Client: My target is the BRCT domain of DNA ligase from Mycoplasma pneumoniae: DTASIYFQKSFVITGSFPISRDTIKNLLVNKYDCRFTNNVTSKVDFVLAGIKATPRKLEQAKALNIPIINE

My starting nanobody is: EVQLVESGGGLVQPGRSLTLSCAASGFTVSNKNMGWYRQAPGKQRELVAAIYLGAPYYADSVKGRFTISRDNAKNSIYLQMNSLRPEDTALYYCAAIALSRGGTTYWGQGTQVTVSS

The two are predicted to dock like this:
Amino acid sequence: DTASIYFQKSFVITGSFPISRDTIKNLLVNKYDCRFTNNVTSKVDFVLAGIKATPRKLEQAKALNIPIINE
Amino acid sequence: EVQLVESGGGLVQPGRSLTLSCAASGFTVSNKNMGWYRQAPGKQRELVAAIYLGAPYYADSVKGRFTISRDNAKNSIYLQMNSLRPEDTALYYCAAIALSRGGTTYWGQGTQVTVSS
């Protein structure tokens, strides 16, 4: 149920994570049939931000009101 | 206060199964990245299983044998460990895993699993 908010959504991933970024992408694509792109645009649904996430991408997400997942 | 309390460890023979439990208080597990780490004597703590944005992750060494699950009503996570091997012997910790530097990783006290003939 809570998984439905990510279903077929578009993500940008930035920064470092406890699990490799490629592994995270594969887990989320397999679970939610989602997509990952490199640039923050109006078509992006979520930004997944780890430690040392790129400040420009975070600023772009805020300007476009794109939720940043950084917990 | 945030607390994580592990239970279910014990001494078992190779090939047998155990279920570890982790009860959380002070926060809700349903929207957190939760995981199980283990640490054997003389080794670094390693992540063996996690629920990451709702998707399960497993280290290669435990894939197909271990299953992580979450029960939101009991505010708990579990680790089902099947086909146990002596190399699974370790102190197992439940953790709330921070994604970023601003988040805090919380740890339990651990529960011992010993797999021996």

Where does it sit?

Consultant: The structures and binding outcomes here all come from computational prediction, not measurement. Numbering runs sequentially along each chain, without an antibody scheme.

The binder's CDR2 loop lays Y52, L53, A55 and Y57 on a largely hydrophobic patch that includes target I19, I24, L27, L28 and L48. Its CDR3 loop reaches target F17, P18, N70 and E71.

Client: What happens in the first trial, with I97V/R101M?

Consultant: Predicted binding stays about the same. Both positions are in CDR3. Shortening I97 to valine trades packing on target P18 for a faint touch on E71, while methionine at 101 grazes target I51 just as arginine does. Neither original side chain seems essential. The starting sequence remains the working design, the one each trial builds on and is compared with.

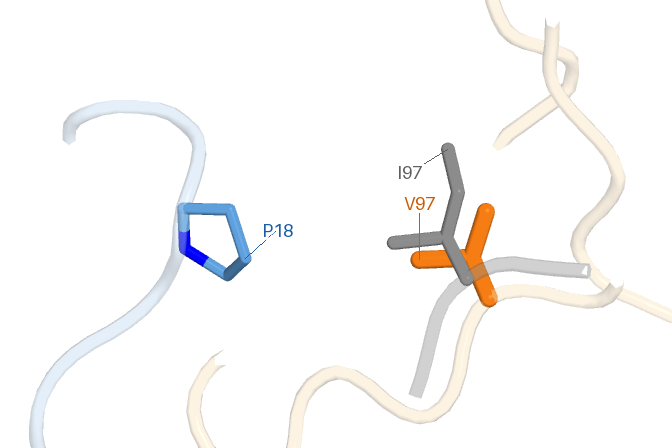
I97V beside target P18, with the old side chain gray, the new one orange and the target blue. Throughout, dashed lines are the polar contacts of just the one model drawn; the text goes by what most predictions agree on, which may be fewer bonds.

Client: And A55G/S100A?

Consultant: That variant is predicted to bind far more weakly, and it has no reliable placement on the target. In the working design, A55 in CDR2 rests on target L27 and K31, and S100 in CDR3 rests on target N70. Glycine removes a methyl group and loosens the backbone, while alanine removes a hydroxyl. Either loss could matter, and neither mutation is kept.

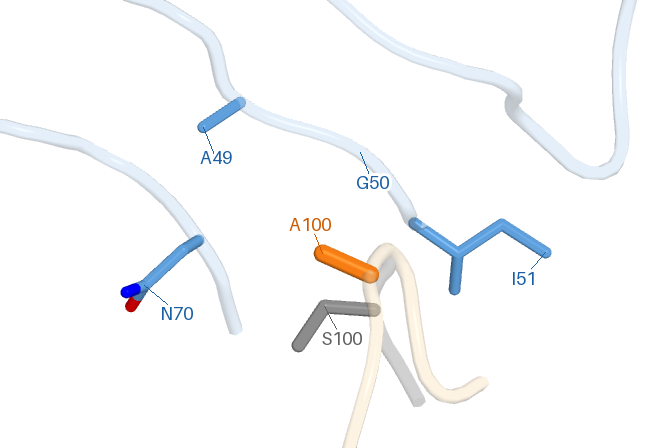
S100A overlaid on the earlier pose, with target A49, G50, I51 and N70.

Client: How does Y52L/P56L fare, in CDR2?

Consultant: It is expected to help, and it becomes the working design. Where Y52 lies against target I24, leucine meets I19 instead. Position 56 only brushes target L27 either way. Two contacts disappear: framework L47 with target I19, and binder L99 with target E71. Leucine may fit this aliphatic patch better than tyrosine, or replacing proline may relax the loop, but the trial cannot separate the two.

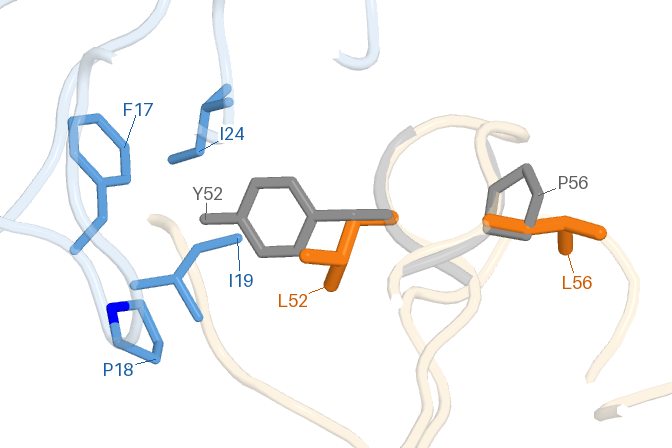
Y52L/P56L with target F17, P18, I19 and I24.

Client: What about L53I/R101I?

Consultant: No real change in binding is predicted, so the working design stands. Isoleucine at 53 preserves the contacts with target L28 and L48 and the backbone hydrogen bond to Y32, and it adds Y6. At 101, isoleucine reaches the target's A53 as well as its L58, which arginine also meets in this design. Extra contacts alone evidently need not improve a design.

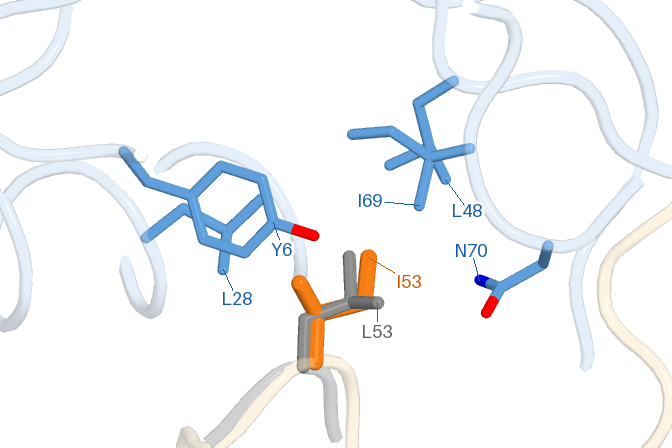
L53I among target Y6, L28, L48, I69 and N70.

Client: Suppose the mutations are A55V/S100A.

Consultant: Then the nanobody is predicted to bind more weakly, and the pair is dropped. Valine still meets target L27 and K31 and also reaches Y32, but its branched side chain may crowd that spot. Alanine at 100 stays against target N70, yet loses the hydrogen bond that serine now makes to the backbone of E71. Either could explain the decline.

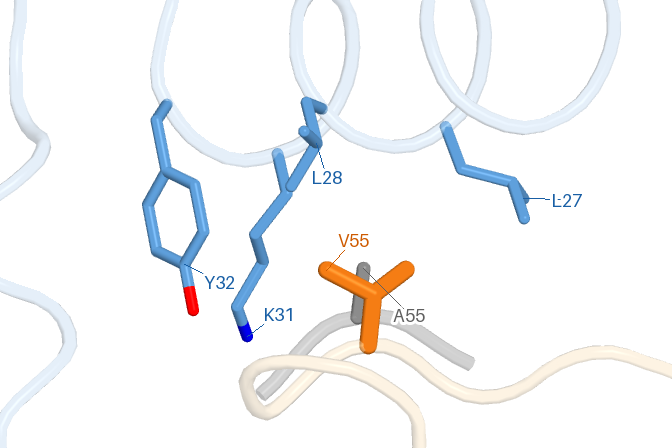
A55V with target L27, L28, K31 and Y32.

Client: What does G54S/L99I do?

Consultant: It is expected to hurt, so it is not kept. The contacts do not show why: binder position 54, in CDR2, still skims target K31 and Y32, and position 99, in CDR3, still lies on target F17 and P18. Perhaps the loop needs a backbone shape that glycine adopts easily, or isoleucine's branching fits less well than leucine's.

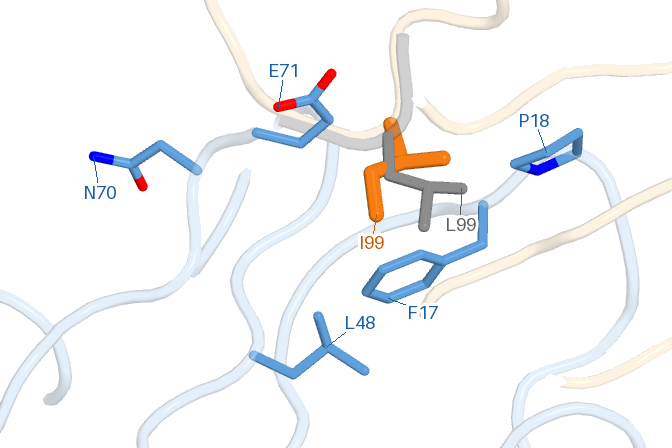
L99I with target F17, P18, L48, N70 and E71.

Client: And K32R/S100G?

Consultant: This variant is predicted to bind more tightly, and both mutations enter the working design. In CDR1, K32 has only a glancing contact with target E71, and arginine makes no consistent one. At 100, serine's packing on target N70 and hydrogen bond to E71 give way to a hydrogen bond between the backbones of G100 and target N70. Glycine plausibly lets the two main chains pair up, although its effect is not isolated.

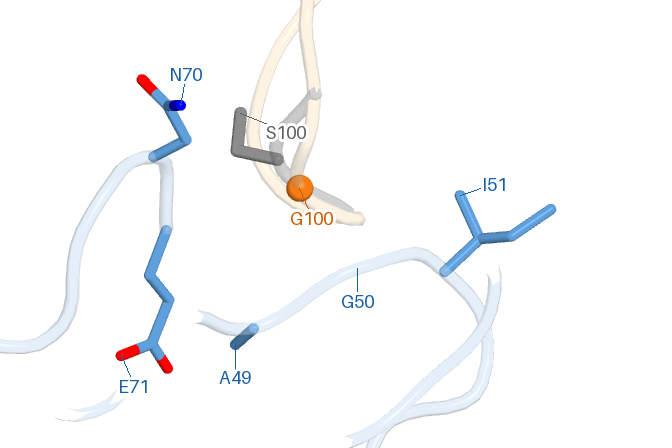
S100G with target A49, G50, I51, N70 and E71.

Client: What comes of G54I/Y57S?

Consultant: It is expected to hurt badly, with no trustworthy bound arrangement, and is discarded. Binder Y57 spreads across target I19, T23 and L27, a surface serine is too small to cover. Isoleucine also puts bulk at 54, where glycine has no side chain. Lost packing and a distorted CDR2 are both plausible causes.

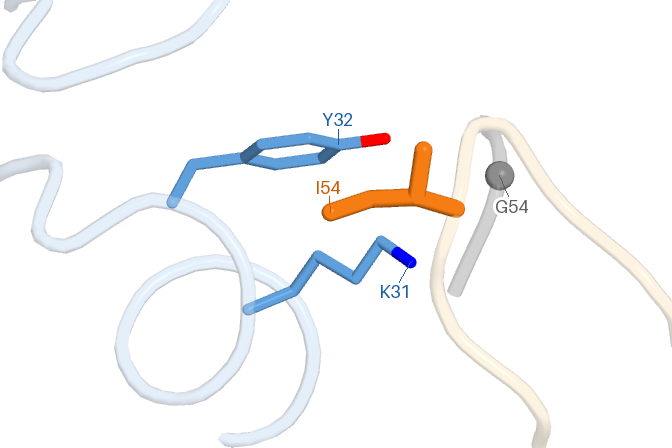
G54I overlaid on the earlier pose, with target K31 and Y32.

Client: How about T28S/T104P?

Consultant: The nanobody is predicted to bind more tightly, so the working design takes both. Neither position 28 in CDR1 nor 104 in CDR3 holds a lasting contact with the target, before or after, so contacts do not explain the gain. Proline might stiffen CDR3 in a useful shape, but that is conjecture.

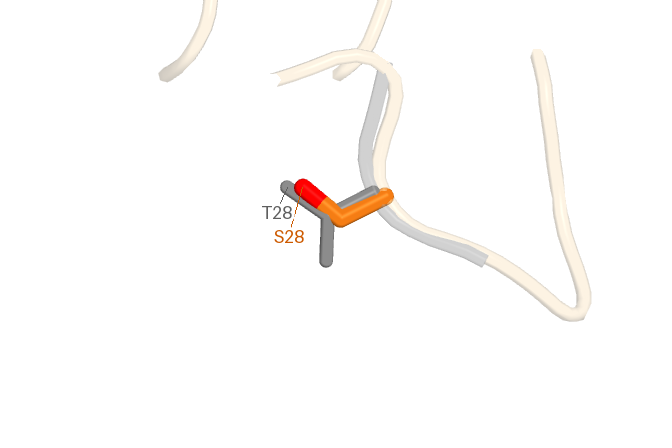
T28S, with no target residue near enough to draw.

Client: What is the result for G54I/G102L?

Consultant: Much weaker binding is predicted, with no dependable pose, and the working design is unchanged. Both glycines touch the target only lightly, G54 at K31 and Y32, and G102, in CDR3, at P18 and I51. Light contact need not mean spare room. G54I now appears in two large losses, which casts suspicion on it without isolating it.

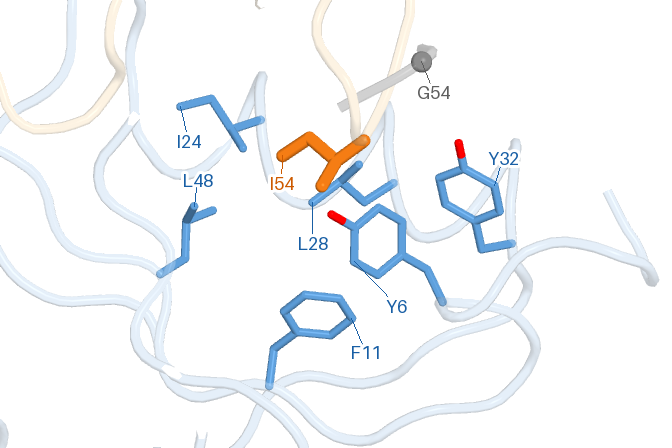
G54I overlaid on the earlier pose, with target Y6, F11, I24, L28, Y32 and L48.

Client: And I97H/G103F, both in CDR3?

Consultant: That pair is expected to hurt greatly and is left behind. Histidine at 97 grazes target P18 and E71, as isoleucine does. Phenylalanine at 103 covers target S16, F17, P18 and I51, where glycine scarcely reaches P18. However, binder L99 loses its hold on target F17 and P18, and G100 loses its backbone bond to N70. The ring seems to displace interactions worth more than those it adds.

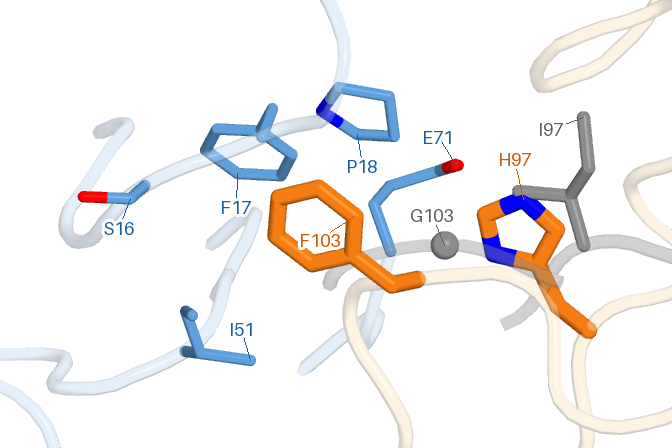
I97H/G103F with target S16, F17, P18, I51 and E71.

Client: Where does R32K/G102V land?

Consultant: About level in predicted binding, so the working design keeps R32 and G102. Lysine and arginine at 32 are both marginal to target E71 here, and valine at 102 settles against target I51 without evident benefit. This suggests that 102 can accept some bulk, and that the earlier gain from K32R/S100G owes more to the glycine.

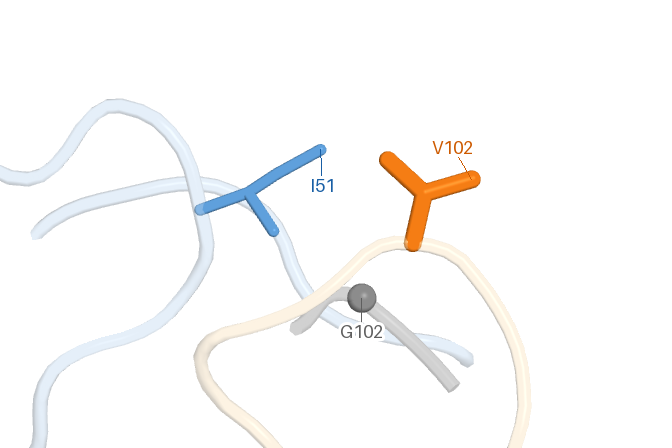
G102V beside target I51.

Client: What about A55D/I97T?

Consultant: It is predicted to bind far more weakly, with no convincing placement, and is set aside. Aspartate brings a charge to where A55 nestles against target L27 and K31. Despite the nearby lysine, burying a carboxylate there is probably costly. Threonine makes position 97 more polar too, though I97 only skirts target P18 and E71.

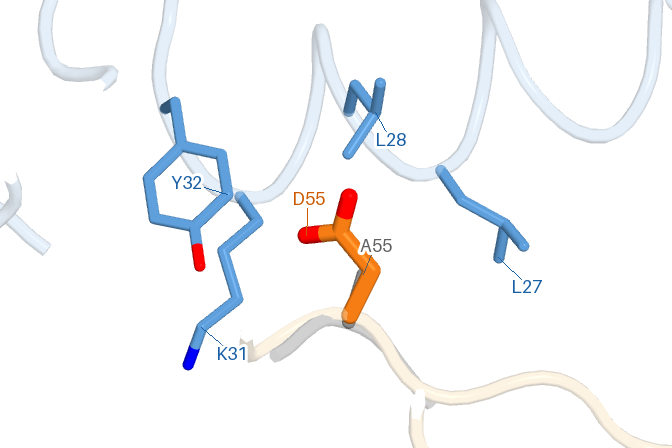
A55D overlaid on the earlier pose, with target L27, L28, K31 and Y32.

Client: How does G54W/R101M turn out?

Consultant: It is expected to hurt severely, leaving the pose uncertain, so neither mutation stays. Binder R101 merely grazes target I51, and R101M is also part of the neutral first trial. That points toward tryptophan, which is probably too large to replace G54 beside target K31 and Y32.

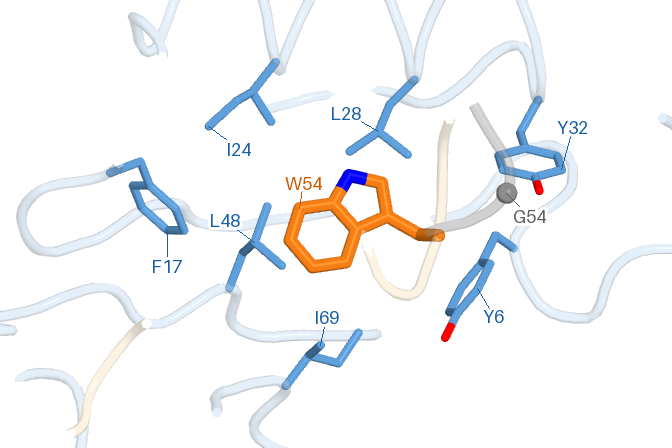
G54W with target Y6, F17, I24, L28, Y32, L48 and I69.

Client: And G54R/L56W?

Consultant: This one is predicted to bind much more weakly and is not adopted. Arginine at 54 hydrogen bonds to target S4 and, through its backbone, to K31. Tryptophan at 56 leans on target K31, whereas leucine just brushes L27. These added contacts do not account for the loss, but it fits the decline in every trial that replaces G54.

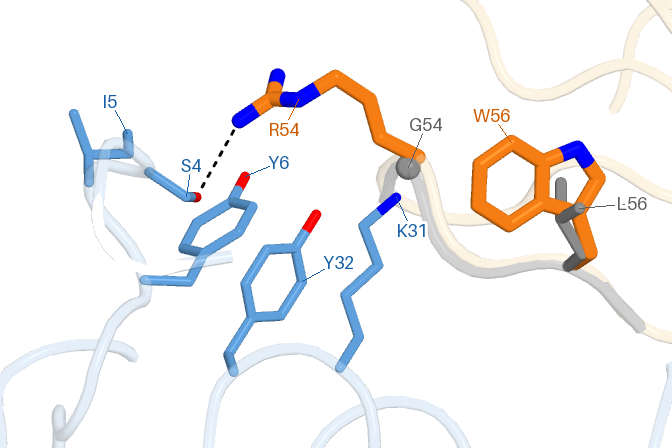
G54R/L56W with target S4, I5, Y6, K31 and Y32.

Client: What does N33R/A98Y give?

Consultant: Far weaker predicted binding, so the working design stays. In CDR1, N33 hydrogen bonds to the backbone of target E71, while arginine bonds to that of A49 and lies along N70 and E71. In CDR3, A98 hardly meets target N70 and E71, while tyrosine occupies F17, P18 and I51.

The nanobody also shifts. Its R32, L47 and L53 gain contacts with target E71, P18 and F11 respectively, but its A55 leaves K31 and its L99 leaves F17 and P18. The larger side chains appear to force a poorer fit.

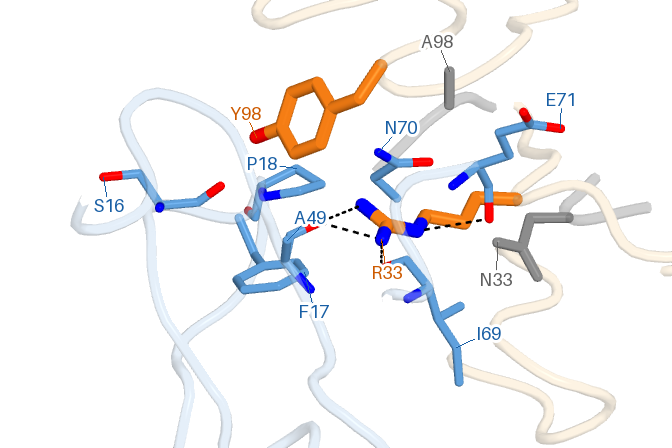
N33R/A98Y with target S16, F17, P18, A49, I69, N70 and E71.

Client: Which design is best overall?

Consultant: The one carrying T28S/K32R/Y52L/P56L/S100G/T104P: EVQLVESGGGLVQPGRSLTLSCAASGFSVSNRNMGWYRQAPGKQRELVAAILLGALYYADSVKGRFTISRDNAKNSIYLQMNSLRPEDTALYYCAAIALGRGGPTYWGQGTQVTVSS

It is predicted to bind far more tightly than the starting nanobody, and its interface is modelled with confidence.

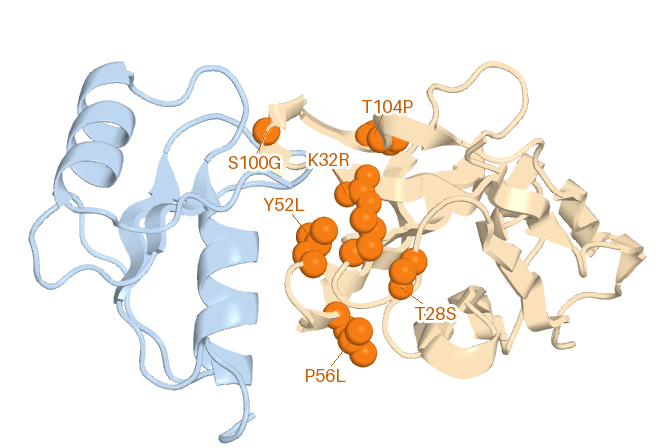
The final complex, with the target pale blue, the binder pale orange and the side chains that differ from the start as orange spheres.

Client: So what does this target want from a binder?

Consultant: The predictions favor hydrophobic packing from CDR2 and backbone pairing from CDR3. In CDR2, that means an aliphatic L52 on target I19, and leucine or isoleucine at 53 against Y6, L28 and L48, with a backbone hydrogen bond to Y32. A small, nonpolar A55 fits target L27 and K31, and aromatic Y57 spans I19, T23 and L27.

In CDR3, they favor L99 on target F17 and P18, with its backbone bonded to N70 and E71, and glycine at 100 pairing with the backbone of N70. From CDR1, the compact, polar N33 bonds to the backbone of target E71. Binder S28 and P104 are favored as a pair, without an evident contact.

Because the mutations come in pairs, the cautions are inferences. The predictions argue against replacing G54, putting charge or bulk at 55, shrinking Y57, or adding large rings at 98 or 103 that compete with L99 for target F17 and P18.